# Designing an antibody Fv against an Enterobacteriaceae stress response protein

Target, a stress response protein from Enterobacteriaceae: MQKKMTVDFANTMHDGASVSLRGNLISHKGEDRYVFRDKSGEINVVIPAAVFDGREVQPDQMINISGSLDKKSAPAVVRVTHLQK

Starting Fv, with heavy and light chains each numbered sequentially: VH: DVQLQESGPSLVKPSQTLSLTCSVTGDSISNSAWSWIRKFPGNRLEYMGYVFDERLKKYNPSLKSRISITRDTSKNQYYLDLNSVTTEDTATYYCANGRLDYWGQGTLVTVSA VL: DIVLTQSPATLSVTPGNSVSLSCRASQSIEEMLHWYQQKSHESPRLLIKYADELESGIPSRFRGRGRGTRFRLSINSVETEDFGMYFCQQAFRLPFTFGGGTKLEIK

All structures and binding effects described here come from computation, not experiment.

## The aromatic residues of CDR-L3

Step 1 combines light E30→Q and light F92→L. E30 grazes target K39, while F92 rests against target T6 and K39 and makes a backbone hydrogen bond to T6. Predicted affinity is much lower. Q30 still grazes K39, and L92 keeps its T6 contacts but loses K39. Although heavy K58 gains a salt bridge to target D8, losing the ring or the negative charge beside K39 may matter more.

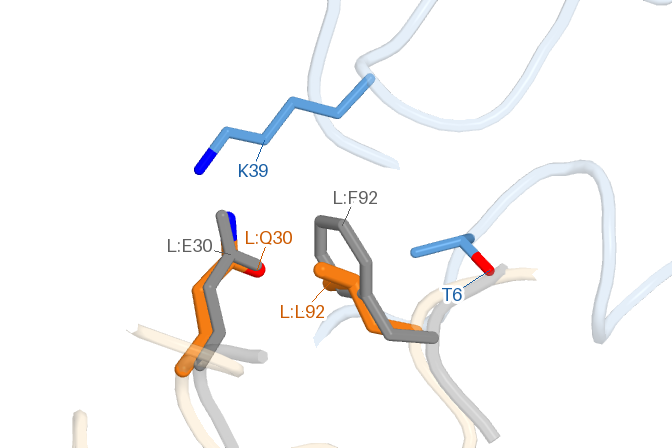
Light F92→L and E30→Q near target T6 and K39, with old side chains gray, new ones orange and target residues blue. In every panel, a dashed line is a polar contact in that particular model; a bond that most other predictions lack is treated as absent in the text.

Step 2 tries light F92→W alone, at the same site against target T6 and K39. The mutation is computed to be unfavorable. Tryptophan keeps the same contacts, so they do not explain the loss. The site may simply fit phenylalanine better than a larger ring or a leucine.

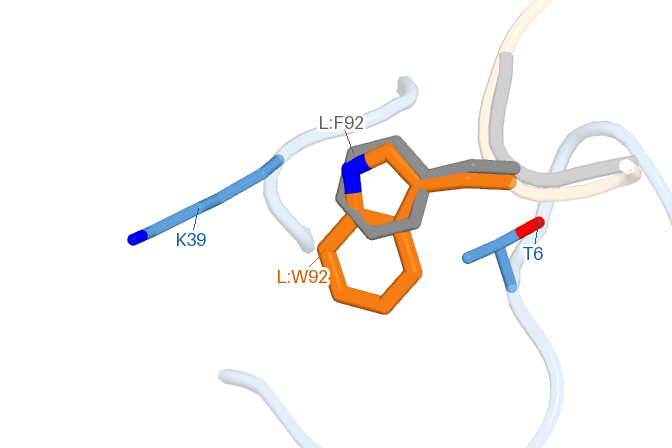
Light F92→W beside target T6 and K39.

Step 3 makes light F96→M, replacing a ring that lies against target F9 and T12. The modelled interface deteriorates sharply, and the Fv can no longer be placed reliably on the target. A flexible methionine probably cannot supply the flat, rigid surface that phenylalanine offers to F9.

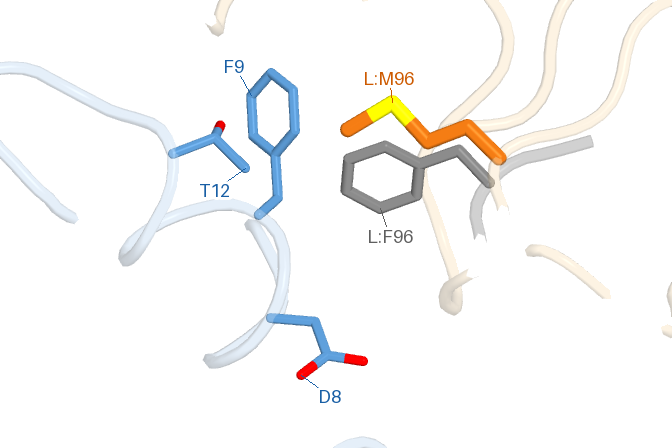
Light F96→M with target D8, F9 and T12.

## CDR-H1 and CDR-L3 along the target helix

Step 4 pairs heavy N31→R with heavy A33→L. N31 shares a backbone hydrogen bond with target D15, and A33 sits against target T12. The variant comes out far behind in the prediction, with no trustworthy binding orientation. Leucine may be too large for the space beside T12, though the arginine could also be responsible.

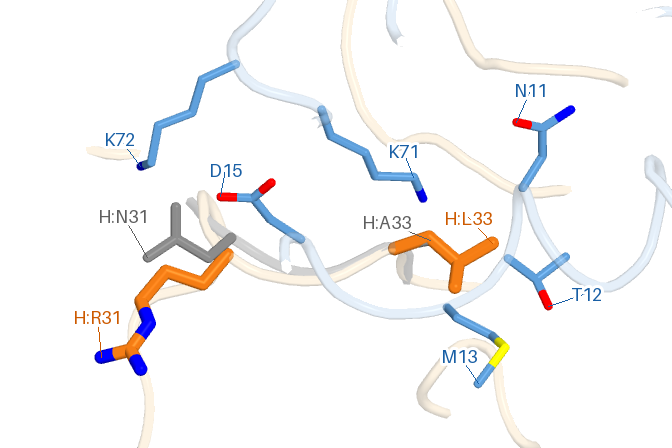
Heavy A33→L and N31→R laid onto the earlier pose, near target N11, T12, M13, D15, K71 and K72.

Step 5 combines heavy A33→H with light L94→K. Alanine is again the residue facing target T12, while L94 contacts target D8 and hydrogen-bonds to it through the backbone. Predicted affinity is far lower, and the binding geometry becomes uncertain. Both enlargements of heavy 33 are consistent with crowding at the helix, but neither is tested alone.

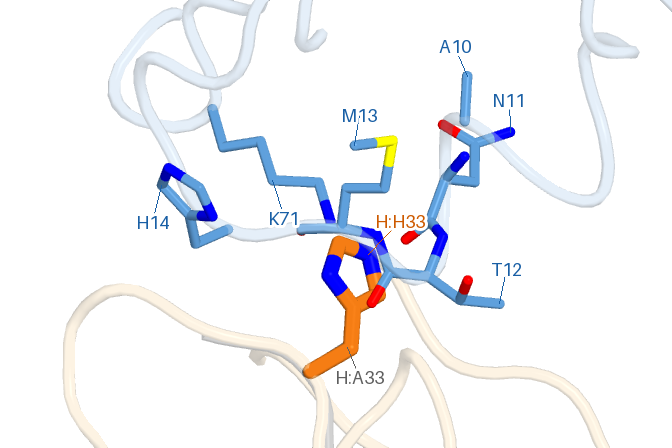
Heavy A33→H laid onto the earlier pose, among target A10 to H14 and K71.

Step 6 introduces light R93→I and light L94→M, where R93 touches target S40 and L94 meets target D8. Predicted affinity is essentially unchanged, so the starting sequence remains the working design. I93 reaches target K39 as well as S40, and M94 preserves the D8 contact and hydrogen bond. A backbone bond can survive a change of side chain, and methionine resembles leucine in size and hydrophobicity.

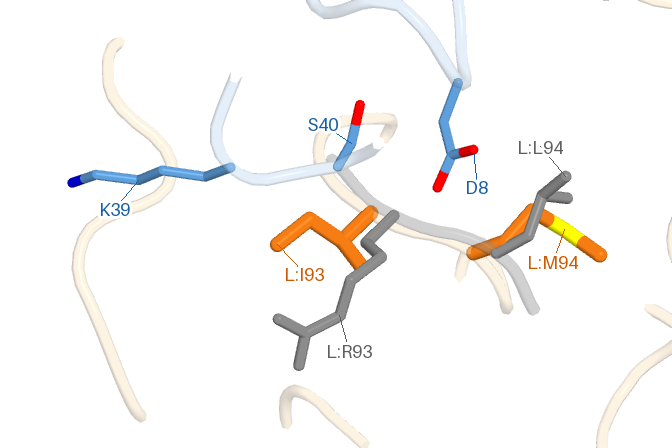
Light R93→I and L94→M with target D8, K39 and S40.

## CDR-H3 and CDR-H2

Step 7 makes heavy R99→A, shortening a side chain that lies across target F9 and M13. The modelled interface improves, and this becomes the working design. A99 keeps F9, gives up M13 and forms a backbone hydrogen bond with target T12, while heavy G98 loses its bond to that residue. A long, charged side chain is probably costly to accommodate on this hydrophobic patch.

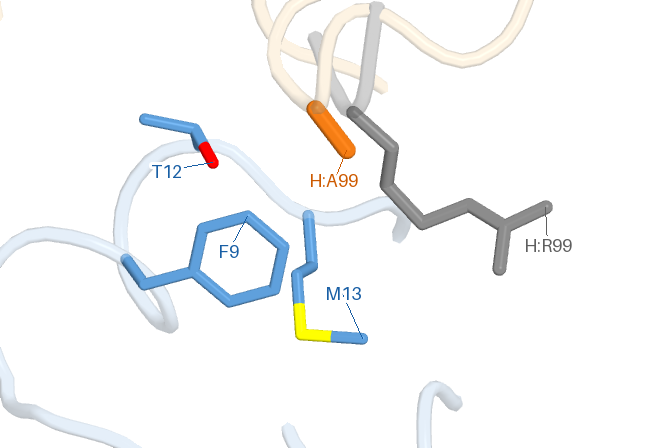
Heavy R99→A facing target F9, T12 and M13.

Step 8 tests heavy R55→G, at a position that only brushes target A74. The mutation is computed to be neutral and is not kept. Glycine makes no lasting target contact, and neighboring heavy L56 settles against target N11. The arginine appears to contribute little from the rim.

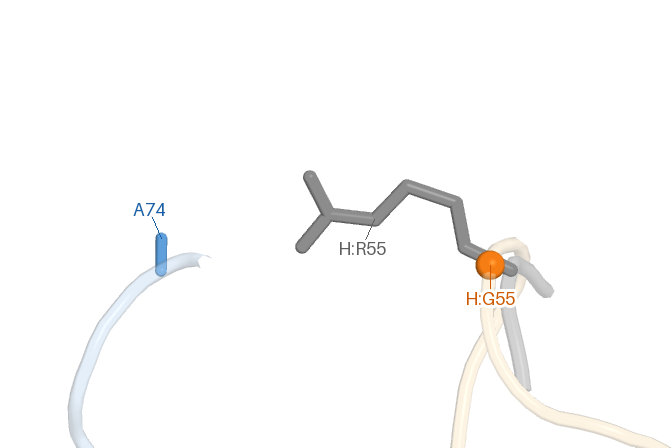
Heavy R55→G near target A74.

Step 9 joins heavy G98→L with light L94→H. G98 is in light contact with target T12, and L94 holds its contacts with target D8. The pair is computed to be strongly unfavorable, leaving no dependable model of the complex. There may be no room for a side chain at heavy 98. Alternatively, light 94 may need a nonpolar residue, since both its lysine and histidine variants fall behind.

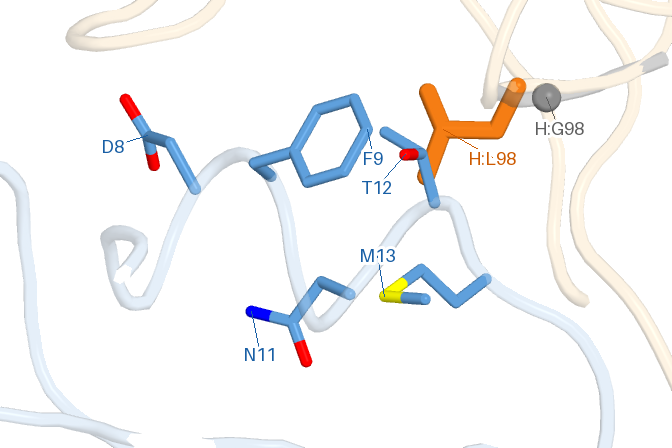
Heavy G98→L laid onto the earlier pose, near target D8, F9, N11, T12 and M13.

Step 10 changes heavy L56→N and heavy K57→L. In the working design, L56 only skims target N11, and K57 has no persistent target contact. The variant comes out ahead in the prediction, and both mutations are carried forward. N56 lightly touches target N11, K71 and A76, while L57 stays out of contact. A small polar residue may suit this rim, or removing a positive charge may help near a lysine-bearing surface. Such faint contacts cannot settle which mutation matters.

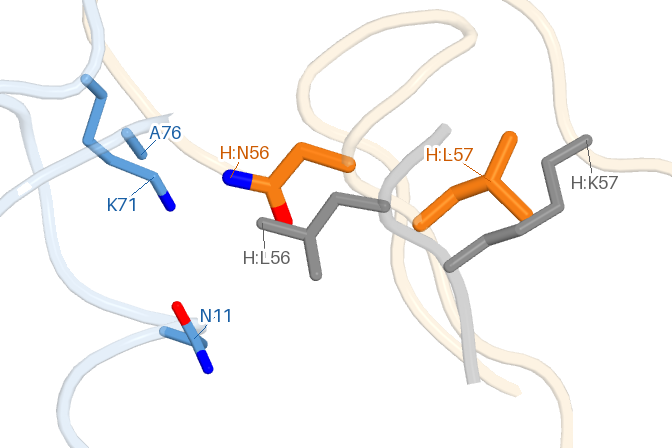
Heavy L56→N and K57→L near target N11, K71 and A76.

Step 11 follows with heavy N56→Y, replacing the asparagine that skirts target N11, K71 and A76. Predicted affinity is lower, so N56 stays. Tyrosine leans against target A74 and P75, while heavy N31 gains contact with target D15 but loses a hydrogen bond to target K72. The bulky ring may shift the neighboring loops, costing more than its new packing returns.

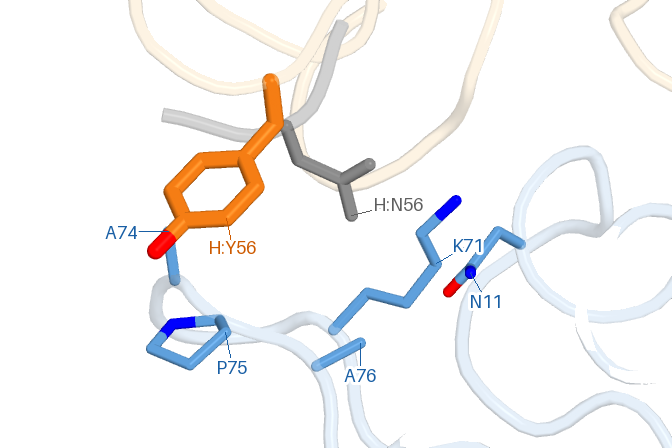
Heavy N56→Y with target N11, K71, A74, P75 and A76.

## Beside the target lysines

Step 12 makes light E30→D, shortening the acid that grazes target K39. The variant comes out level in the prediction and is set aside. D30 forms a salt bridge with K39, but an ion pair at the rim competes with water and may add little. Either acid seems acceptable.

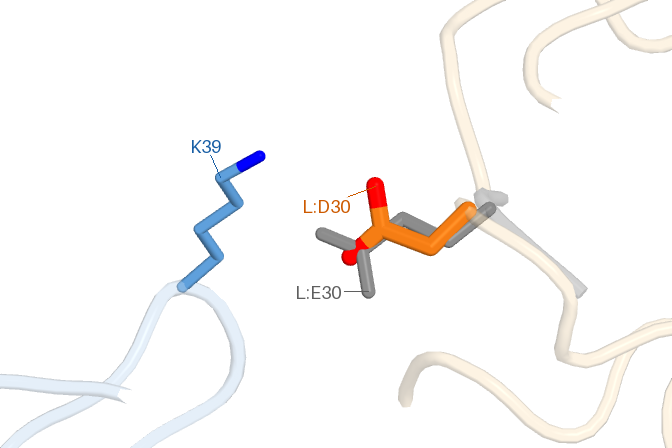
Light E30→D beside target K39.

Step 13 enlarges the ring that rests against target K71, with heavy F52→W. The modelled interface holds steady, and F52 is retained. Tryptophan still meets K71, while heavy Y50 loses contact with target N11. Either ring can probably cover the lysine's hydrocarbon stem, with no net benefit from extra size.

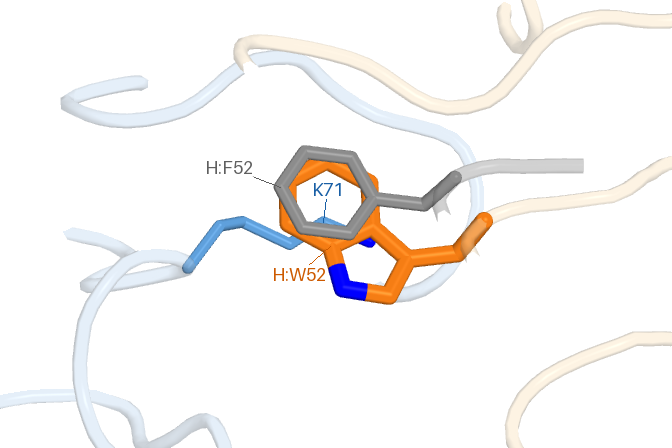
Heavy F52→W against target K71.

## The heavy loops along target D8 to H14

Step 14 tries heavy A99→V, where alanine touches target F9 and shares a backbone hydrogen bond with target T12. Predicted affinity is about the same, and A99 stays. Valine contacts F9 and M13, as arginine did, and lacks the T12 bond. This suggests that the gain in step 7 owes more to removing arginine's length or charge than to that particular hydrogen bond.

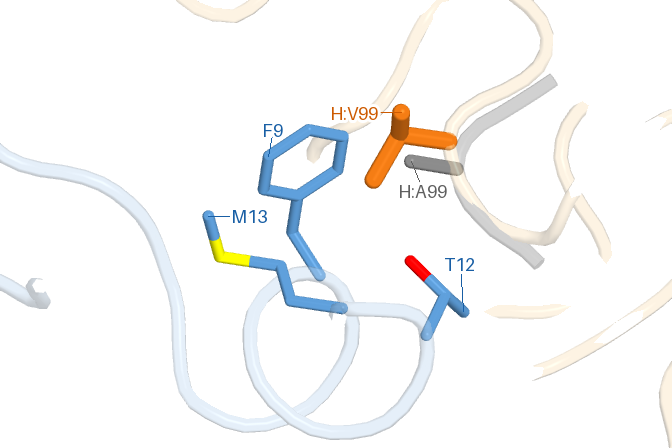
Heavy A99→V with target F9, T12 and M13.

Step 15 makes heavy S32→N, at a serine that now has only marginal contact with target H14. The mutation is computed to be favorable and joins the working design. N32 lies against H14 and hydrogen-bonds to its backbone, and light E30 gains a salt bridge with target K39. The longer amide side chain probably reaches a backbone partner that serine cannot.

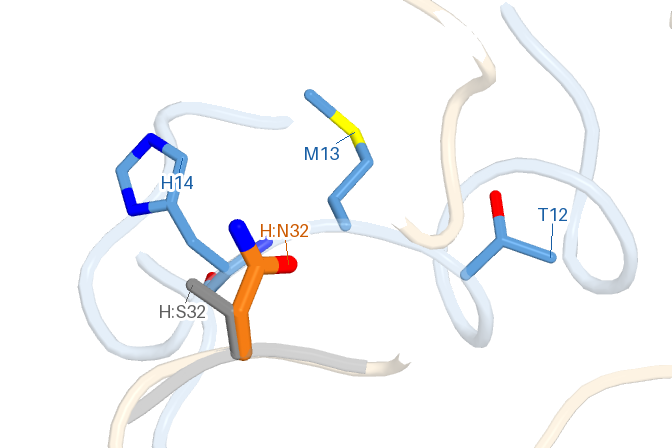
Heavy S32→N near target T12, M13 and H14.

Step 16 tests heavy K58→H, replacing a lysine that forms a salt bridge with target D8 in the working design. Predicted affinity barely moves, and K58 is kept. Histidine makes no stable target contact, so the salt bridge appears dispensable, perhaps because it only just repays the cost of shedding water.

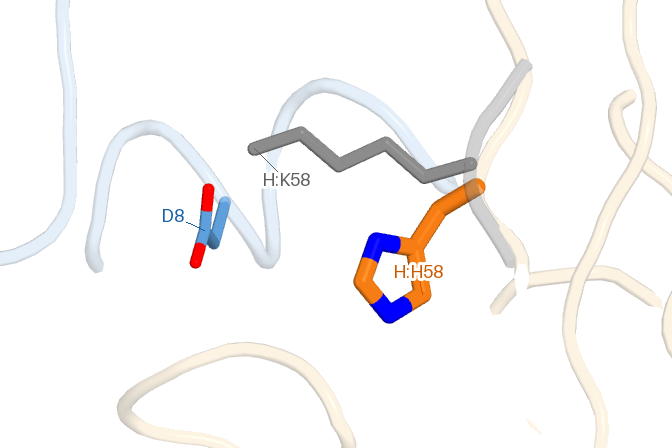
Heavy K58→H near target D8.

## What the target asks of a binder

The best design is the one from step 15, carrying heavy S32→N, L56→N, K57→L and R99→A with the original light chain. Its predicted affinity is much higher than that of the starting Fv, and its interface is modelled with confidence.

Final sequence: VH: DVQLQESGPSLVKPSQTLSLTCSVTGDSISNNAWSWIRKFPGNRLEYMGYVFDERNLKYNPSLKSRISITRDTSKNQYYLDLNSVTTEDTATYYCANGALDYWGQGTLVTVSA VL: DIVLTQSPATLSVTPGNSVSLSCRASQSIEEMLHWYQQKSHESPRLLIKYADELESGIPSRFRGRGRGTRFRLSINSVETEDFGMYFCQQAFRLPFTFGGGTKLEIK

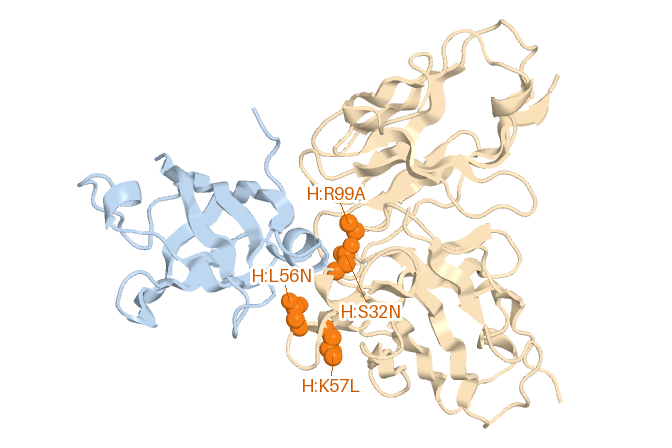
The final complex, with the target pale blue, the Fv pale orange and side chains that differ from the start as orange spheres.

The predictions favor a close, largely hydrophobic fit around target F9 and T12. Light F96 meets both and is best kept as phenylalanine, as is light F92 against target T6 and K39. Light M32, Y50 and A91 also surround F9, and heavy Y50 covers target N11 and T12, though these positions are untested. Heavy 99 does best with a small nonpolar side chain, alanine or valine. Paired mutations suggest, less firmly, keeping heavy A33 and G98 small and light 94 nonpolar, with its backbone bonded to target D8.

Toward the edges, the predictions favor asparagine at heavy 32 to reach the backbone of target H14, and asparagine at heavy 56 together with leucine at 57. Either tested ring serves at heavy 52, and either acid at light 30. They disfavor arginine at heavy 99, tyrosine at heavy 56 and, probably, added bulk against the target helix. Adding or removing a salt bridge at light 30 or heavy 58 makes little computed difference, so fit at the center deserves attention first.